Engineer: How does the starting antibody Fv sit on its target, a PilZ domain-containing protein from Bradyrhizobium?

Target: MVKLQLEPKAPLIECRLVDYSAGGACLEFSKPVQLPERFEMFHGNTRKRCRRVWSKGVRVGVSF

Starting design: VH: EVQLVESGGGLVQPGGSLRLSCAASGFTLSDYGIHWVRQAPGKGLEWVASINLYVDFTSYADSVKGRFTISADTSKNTAYLQMNSLRAEDTAVYYCAREEETLSGGYFHDRFDYWGQGTLVTVSS VL: DIQMTQSPSSLSASVGDRVTITCRASQSISDPDLAWYQQKPGKAPKLLIYSASILQSGVPSRFSGSRSGTDFTLTISSLQPEDFATYYCQQRISDGTYTFGQGTKVELK

Analyst: It meets a basic surface with acidic loops. Heavy-chain E101 forms salt bridges with target R47 and R49, heavy-chain D110 and light-chain D33 with R49, and light-chain D31 with R38. Light-chain R92 pairs with target E40. Heavy-chain F108 lies across target P8, R38, F39, E40 and R49, while heavy-chain V55 and F57 cover target F42.

All structures and binding effects here are computed, not measured. Numbering is sequential along each chain, rather than following an antibody scheme.

Engineer: What does the first step, heavy-chain L103F with light-chain D95I, do?

Analyst: It ranks worse, so the start remains the current lead. The CDR-H3 leucine rests on target E7 and P8, and the CDR-L3 aspartate grazes target R47 and K48. The variant has no reliable pose to explain the loss.

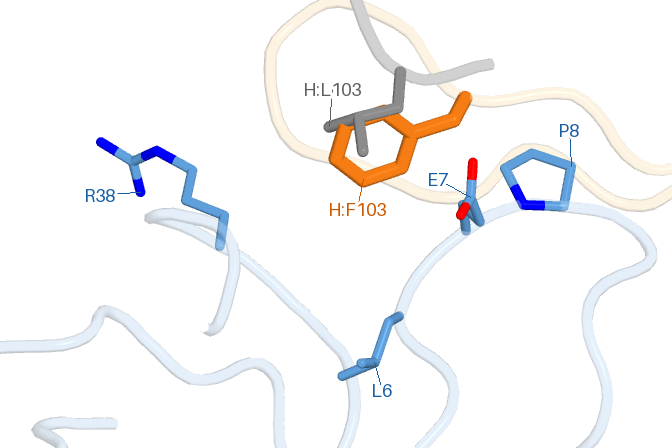
Heavy-chain L103F, old side chain gray and new orange, with target L6, E7, P8 and R38 in blue. Here and below, any dashes link polar atoms that lie close in one sampled model; only those that persist from model to model count as bonds in the text.

Engineer: And heavy-chain N52G with D110H?

Analyst: That comes out far behind in the prediction, with no dependable pose. N52 in CDR-H2 only brushes target R47, whereas D110 in CDR-H3 pairs with target R49. Losing that charge is a plausible cause, though neither mutation is isolated.

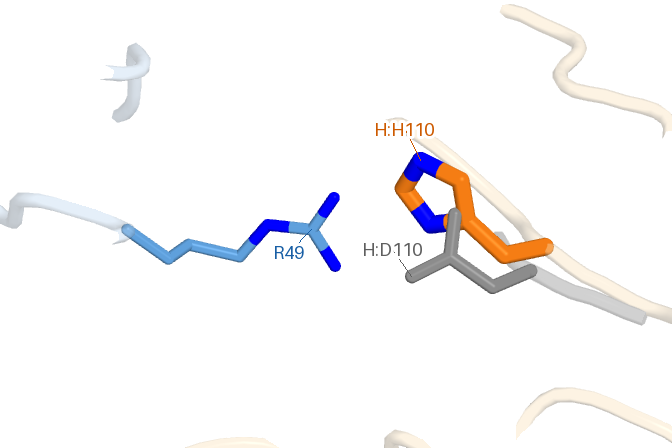
Heavy-chain D110H beside target R49, overlaid on the earlier pose.

Engineer: What about heavy-chain E100D and F108R with light-chain D31Y?

Analyst: They rank far worse, and the placement is uncertain. E100 hardly reaches target K9, but the other mutations put a positive charge where a ring lies against target R38 and R49, and remove R38's acidic partner. Both could hurt.

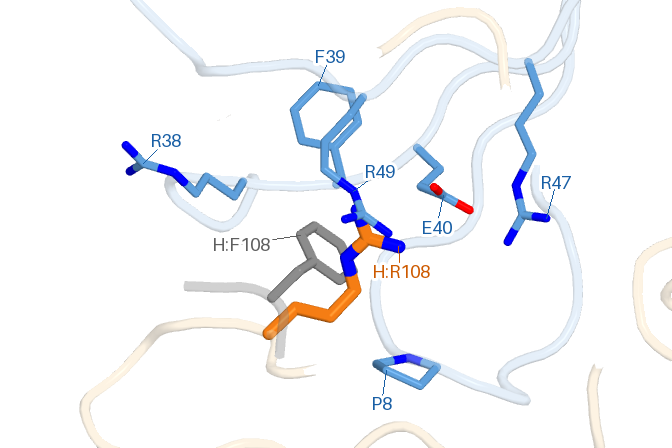
Heavy-chain F108R near target P8, R38, E40 and R49, overlaid on the earlier pose.

Engineer: How does heavy-chain D31G fare?

Analyst: It ranks about the same and is not kept. This CDR-H1 position loses its backbone hydrogen bond to target K9, while heavy-chain E100 gains a salt bridge to that lysine, perhaps compensating.

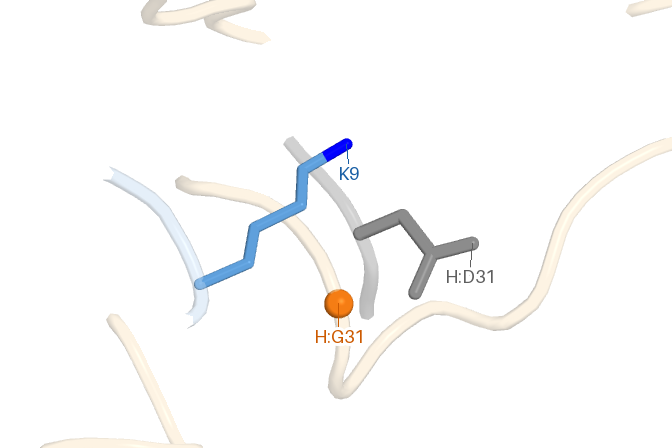
Heavy-chain D31G beside target K9.

Engineer: And light-chain D33M?

Analyst: It is expected to be a much weaker binder. Neutral methionine cannot replace the salt bridge from CDR-L1 to target R49, and no convincing pose emerges. As a lone mutation, it suggests this acid matters greatly.

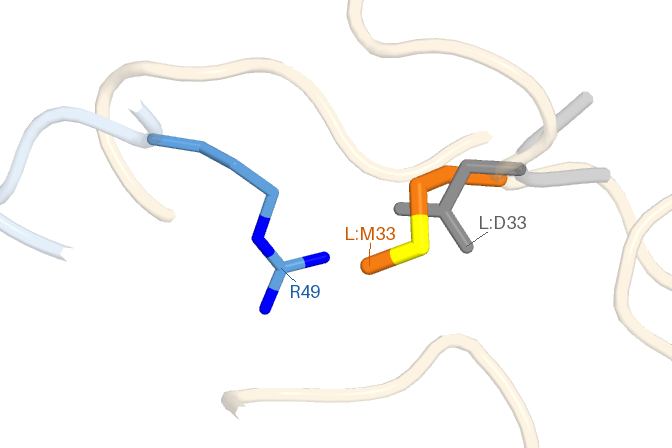
Light-chain D33M beside target R49, overlaid on the earlier pose.

Engineer: What happens with heavy-chain F108W?

Analyst: It comes out ahead in the prediction and becomes the current lead. Tryptophan keeps this CDR-H3 position's contacts, adds target Q5 and E7, and hydrogen-bonds to the backbone of target R38. Its broader ring and NH donor, which phenylalanine lacks, probably explain the gain.

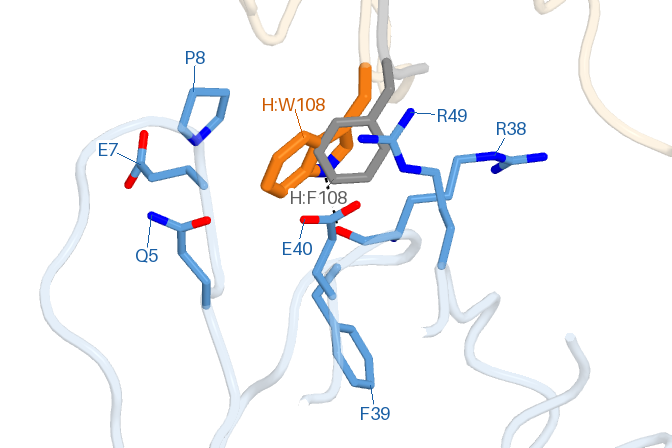
Heavy-chain F108W among target Q5, E7, P8, R38, F39, E40 and R49.

Engineer: From there, what about heavy-chain W108F and R111W with light-chain I93D?

Analyst: The combination ranks worse. Phenylalanine gives up the hydrogen bond and the packing against target R38 and R49, apparently outweighing gains such as heavy-chain E99 pairing with target R47. The other two positions make no lasting target contact before or after, though indirect effects are possible.

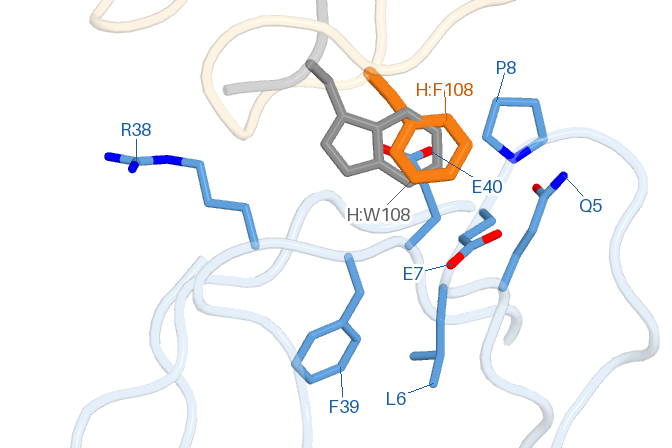
Heavy-chain W108F among target Q5, E7, P8, R38 and E40.

Engineer: And heavy-chain D31H?

Analyst: It comes out roughly level, so the current lead stands. A glancing contact with target K9 becomes a backbone hydrogen bond. Together with the glycine result, this suggests the side chain matters little.

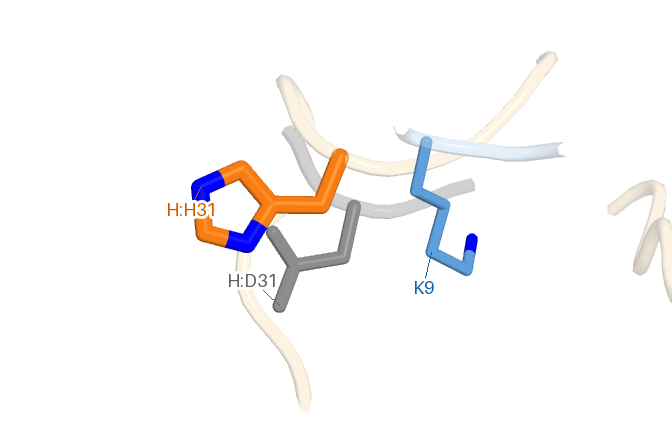
Heavy-chain D31H beside target K9.

Engineer: How do light-chain S30D and I93D do together?

Analyst: They rank better, and both enter the current lead. In CDR-L1, serine only skims target R51, whereas aspartate forms a salt bridge with it. Position 93 still has no stable target contact, so the bridge is the likelier explanation, although this step does not separate them.

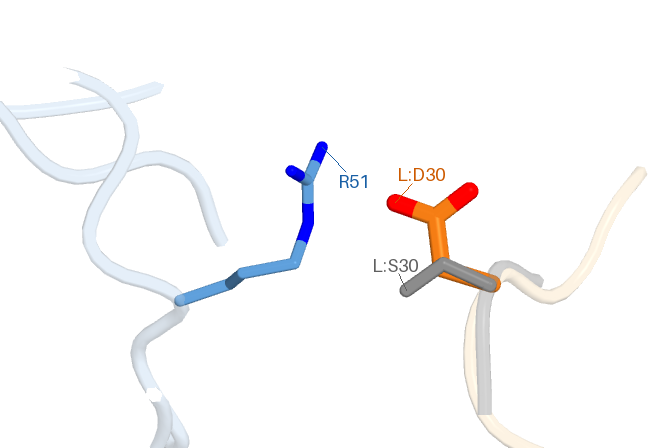
Light-chain S30D beside target R51.

Engineer: What about light-chain R92D with S94A?

Analyst: This pair falls far behind in the prediction. In CDR-L3, D92 pairs with target R47 and R49 but abandons target E40, and A94 loses the backbone hydrogen bond to R49. Salt bridges from heavy-chain E101 to target R47 and light-chain D31 to target R38 also disappear. The arginine may balance a cluster of acids that another acid disrupts.

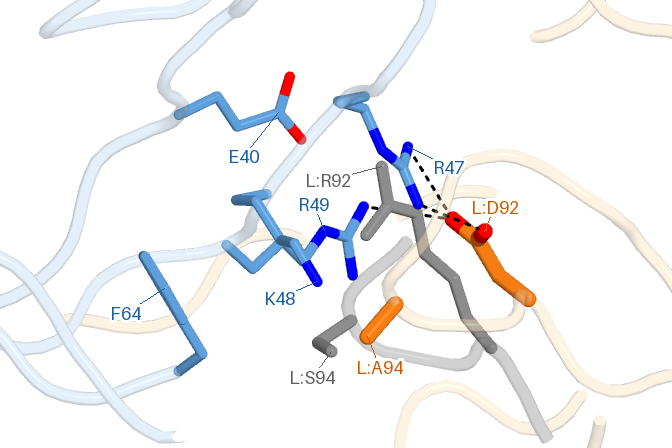
Light-chain R92D and S94A near target E40, R47, K48 and R49.

Engineer: And heavy-chain Y54G and Y107I with light-chain S94T?

Analyst: A weaker binder is expected. Removing Y54 from CDR-H2 costs packing on target K9 and A10 and a hydrogen bond to K9's backbone, while I107 loses touch with target R38. Threonine preserves the backbone bond to target R49, but light-chain D33 loses its bridge there. Any of these losses could contribute.

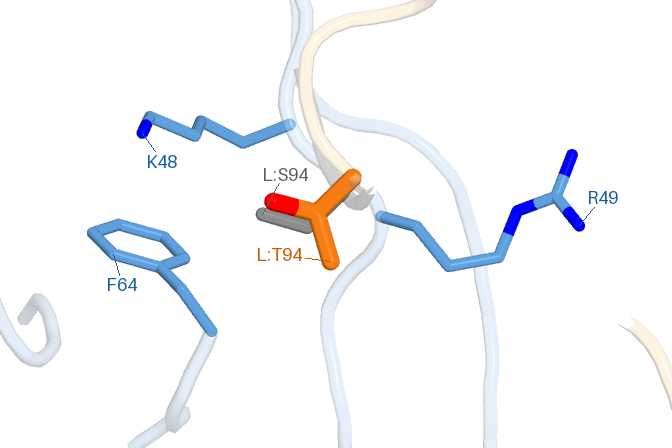
Light-chain S94T near target K48, R49 and F64.

Engineer: What do heavy-chain Y32V, Y54K and Y107V give?

Analyst: They rank worse. V32 loses a faint contact with target K9, and V107 leaves target R38. K54 still lies against K9, but without the hydrogen bond or the contact with target A10. Reduced packing may be responsible.

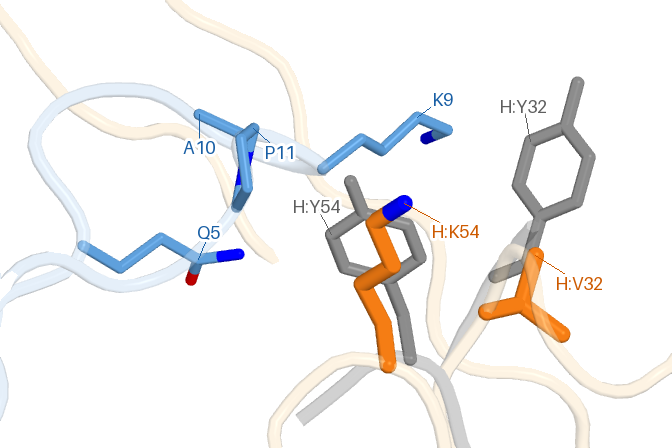
Heavy-chain Y54K and Y32V near target Q5, K9, A10 and P11.

Engineer: How about heavy-chain V55S with light-chain D30E?

Analyst: That comes out behind in the prediction. Serine still touches target F42 from CDR-H2, and glutamate keeps the bridge to target R51, so the contacts do not explain the drop.

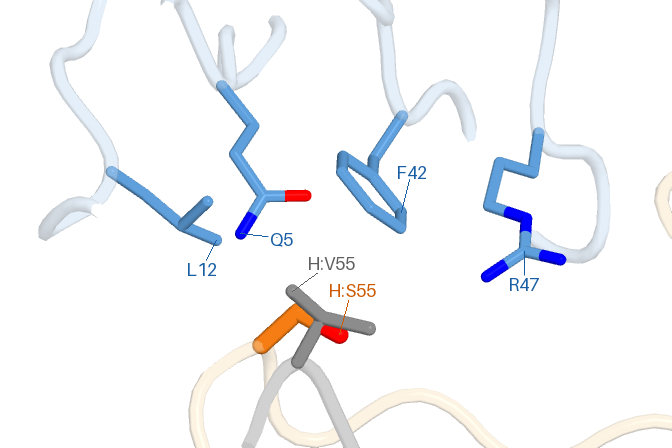
Heavy-chain V55S near target Q5, L12, F42 and R47.

Engineer: And heavy-chain V55L with light-chain R92Q?

Analyst: The design ranks far worse and cannot be placed reliably. Glutamine lacks the charge that pairs with target E40, and leucine may fit target F42 less well than valine. Their effects cannot be separated.

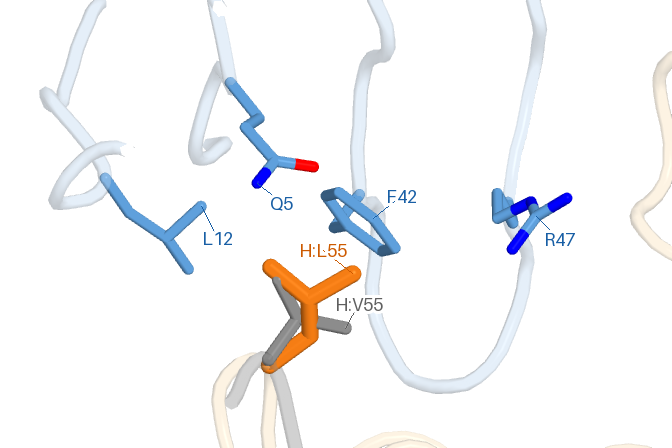
Heavy-chain V55L near target Q5, L12, F42 and R47.

Engineer: What about heavy-chain D31R and W108L with light-chain S94W?

Analyst: This is expected to be a much weaker binder. R31 retains a backbone bond to target K9, but the smaller L108 stops packing against target R38, F39 and R49, despite new backbone hydrogen bonds. R49 also loses its bond to light-chain position 94 and its bridge to heavy-chain D110, suggesting a disrupted interface core.

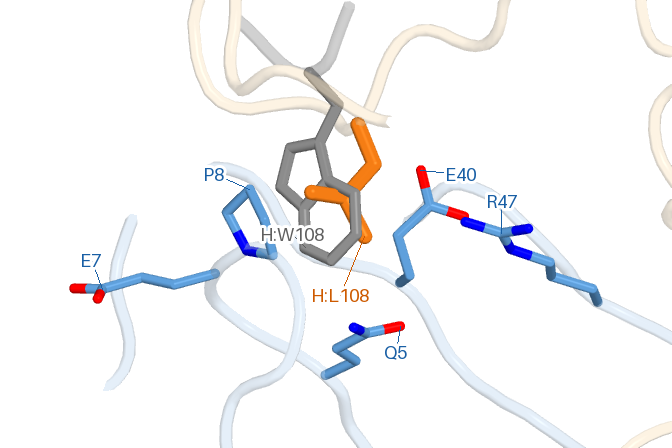
Heavy-chain W108L near target Q5, E7, P8 and E40, with the old binder overlaid on the new pose.

Engineer: And heavy-chain G33F and Y107R with light-chain S94D?

Analyst: They come out ahead in the prediction, and all three join the current lead. In CDR-H1, F33 packs against target F42 and R47, where glycine has no steady contact. Heavy-chain Y32, V55 and F57 gain packing on target K9, L12 and N45, respectively, although heavy-chain Y54 lets go of K9.

The other changes look unhelpful: R107 trades packing on target R38 for a like-charge encounter, and D94 loses the backbone bond to target R49. The new ring may outweigh these costs, but no variant isolates it.

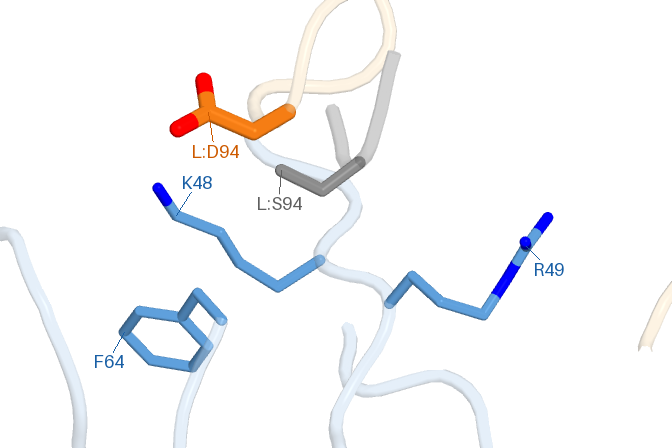
Light-chain S94D near target K48, R49 and F64.

Engineer: What happens with heavy-chain F33L plus light-chain D30K and R92F?

Analyst: They rank far worse. L33 loses target F42 and R47, K30 exchanges the bridge to target R51 for a hydrogen bond to target F64's backbone, and F92 loses target E40 and R47. All three probably remove useful contacts.

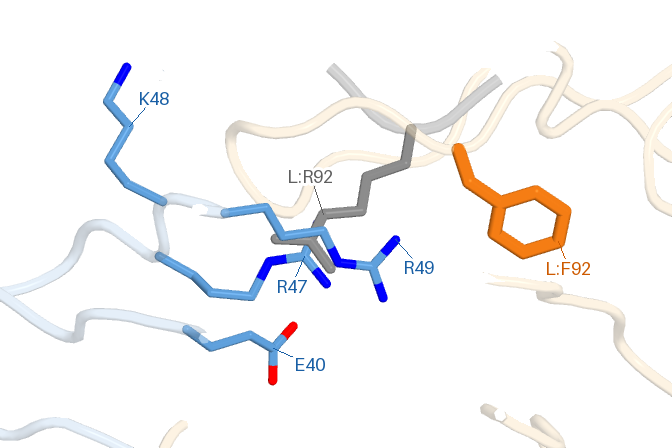
Light-chain R92F near target E40, R47, K48 and R49.

Engineer: And light-chain D94E?

Analyst: The ranking is essentially unchanged, and aspartate stays. Both acids only graze target R47 and K48, and the longer glutamate merely adds a faint touch on target A22.

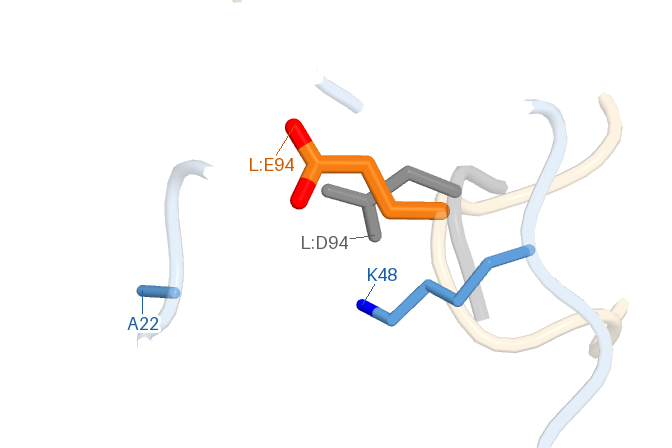
Light-chain D94E near target A22 and K48.

Engineer: Which design is best overall?

Analyst: The current lead, carrying heavy-chain G33F, Y107R and F108W and light-chain S30D, I93D and S94D. It ranks far better than the start, with a confidently predicted interface.

Final design: VH: EVQLVESGGGLVQPGGSLRLSCAASGFTLSDYFIHWVRQAPGKGLEWVASINLYVDFTSYADSVKGRFTISADTSKNTAYLQMNSLRAEDTAVYYCAREEETLSGGRWHDRFDYWGQGTLVTVSS VL: DIQMTQSPSSLSASVGDRVTITCRASQSIDDPDLAWYQQKPGKAPKLLIYSASILQSGVPSRFSGSRSGTDFTLTISSLQPEDFATYYCQQRDDDGTYTFGQGTKVELK

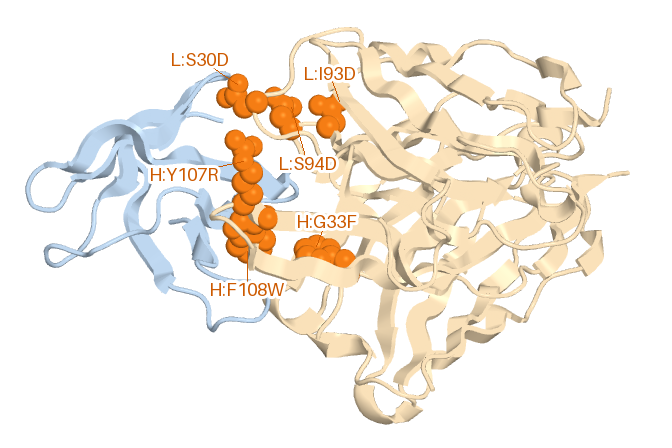
The final complex, target pale blue and binder pale orange, with side chains changed from the start as orange spheres.

Engineer: So what does this target want from a binder?

Analyst: The predictions favor acids facing its basic side chains: light-chain D30 at target R51, light-chain D31 at R38, light-chain D33 and heavy-chain D110 at R49, and heavy-chain E99 and E101 at R47. They also favor tryptophan at heavy-chain 108 and, less directly, hydrophobic heavy-chain F33, V55 and F57 around target F42. The clearest evidence, from single mutations, supports heavy-chain W108 and light-chain D33.

They argue against shrinking that tryptophan, removing the acids around target R49, or adding negative charge indiscriminately. Light-chain R92 pairs with target E40, and every variant replacing it ranks far worse, though always alongside other mutations. There is more freedom at the margins, where heavy-chain 31 tolerates glycine or histidine and light-chain 94 accepts either acid.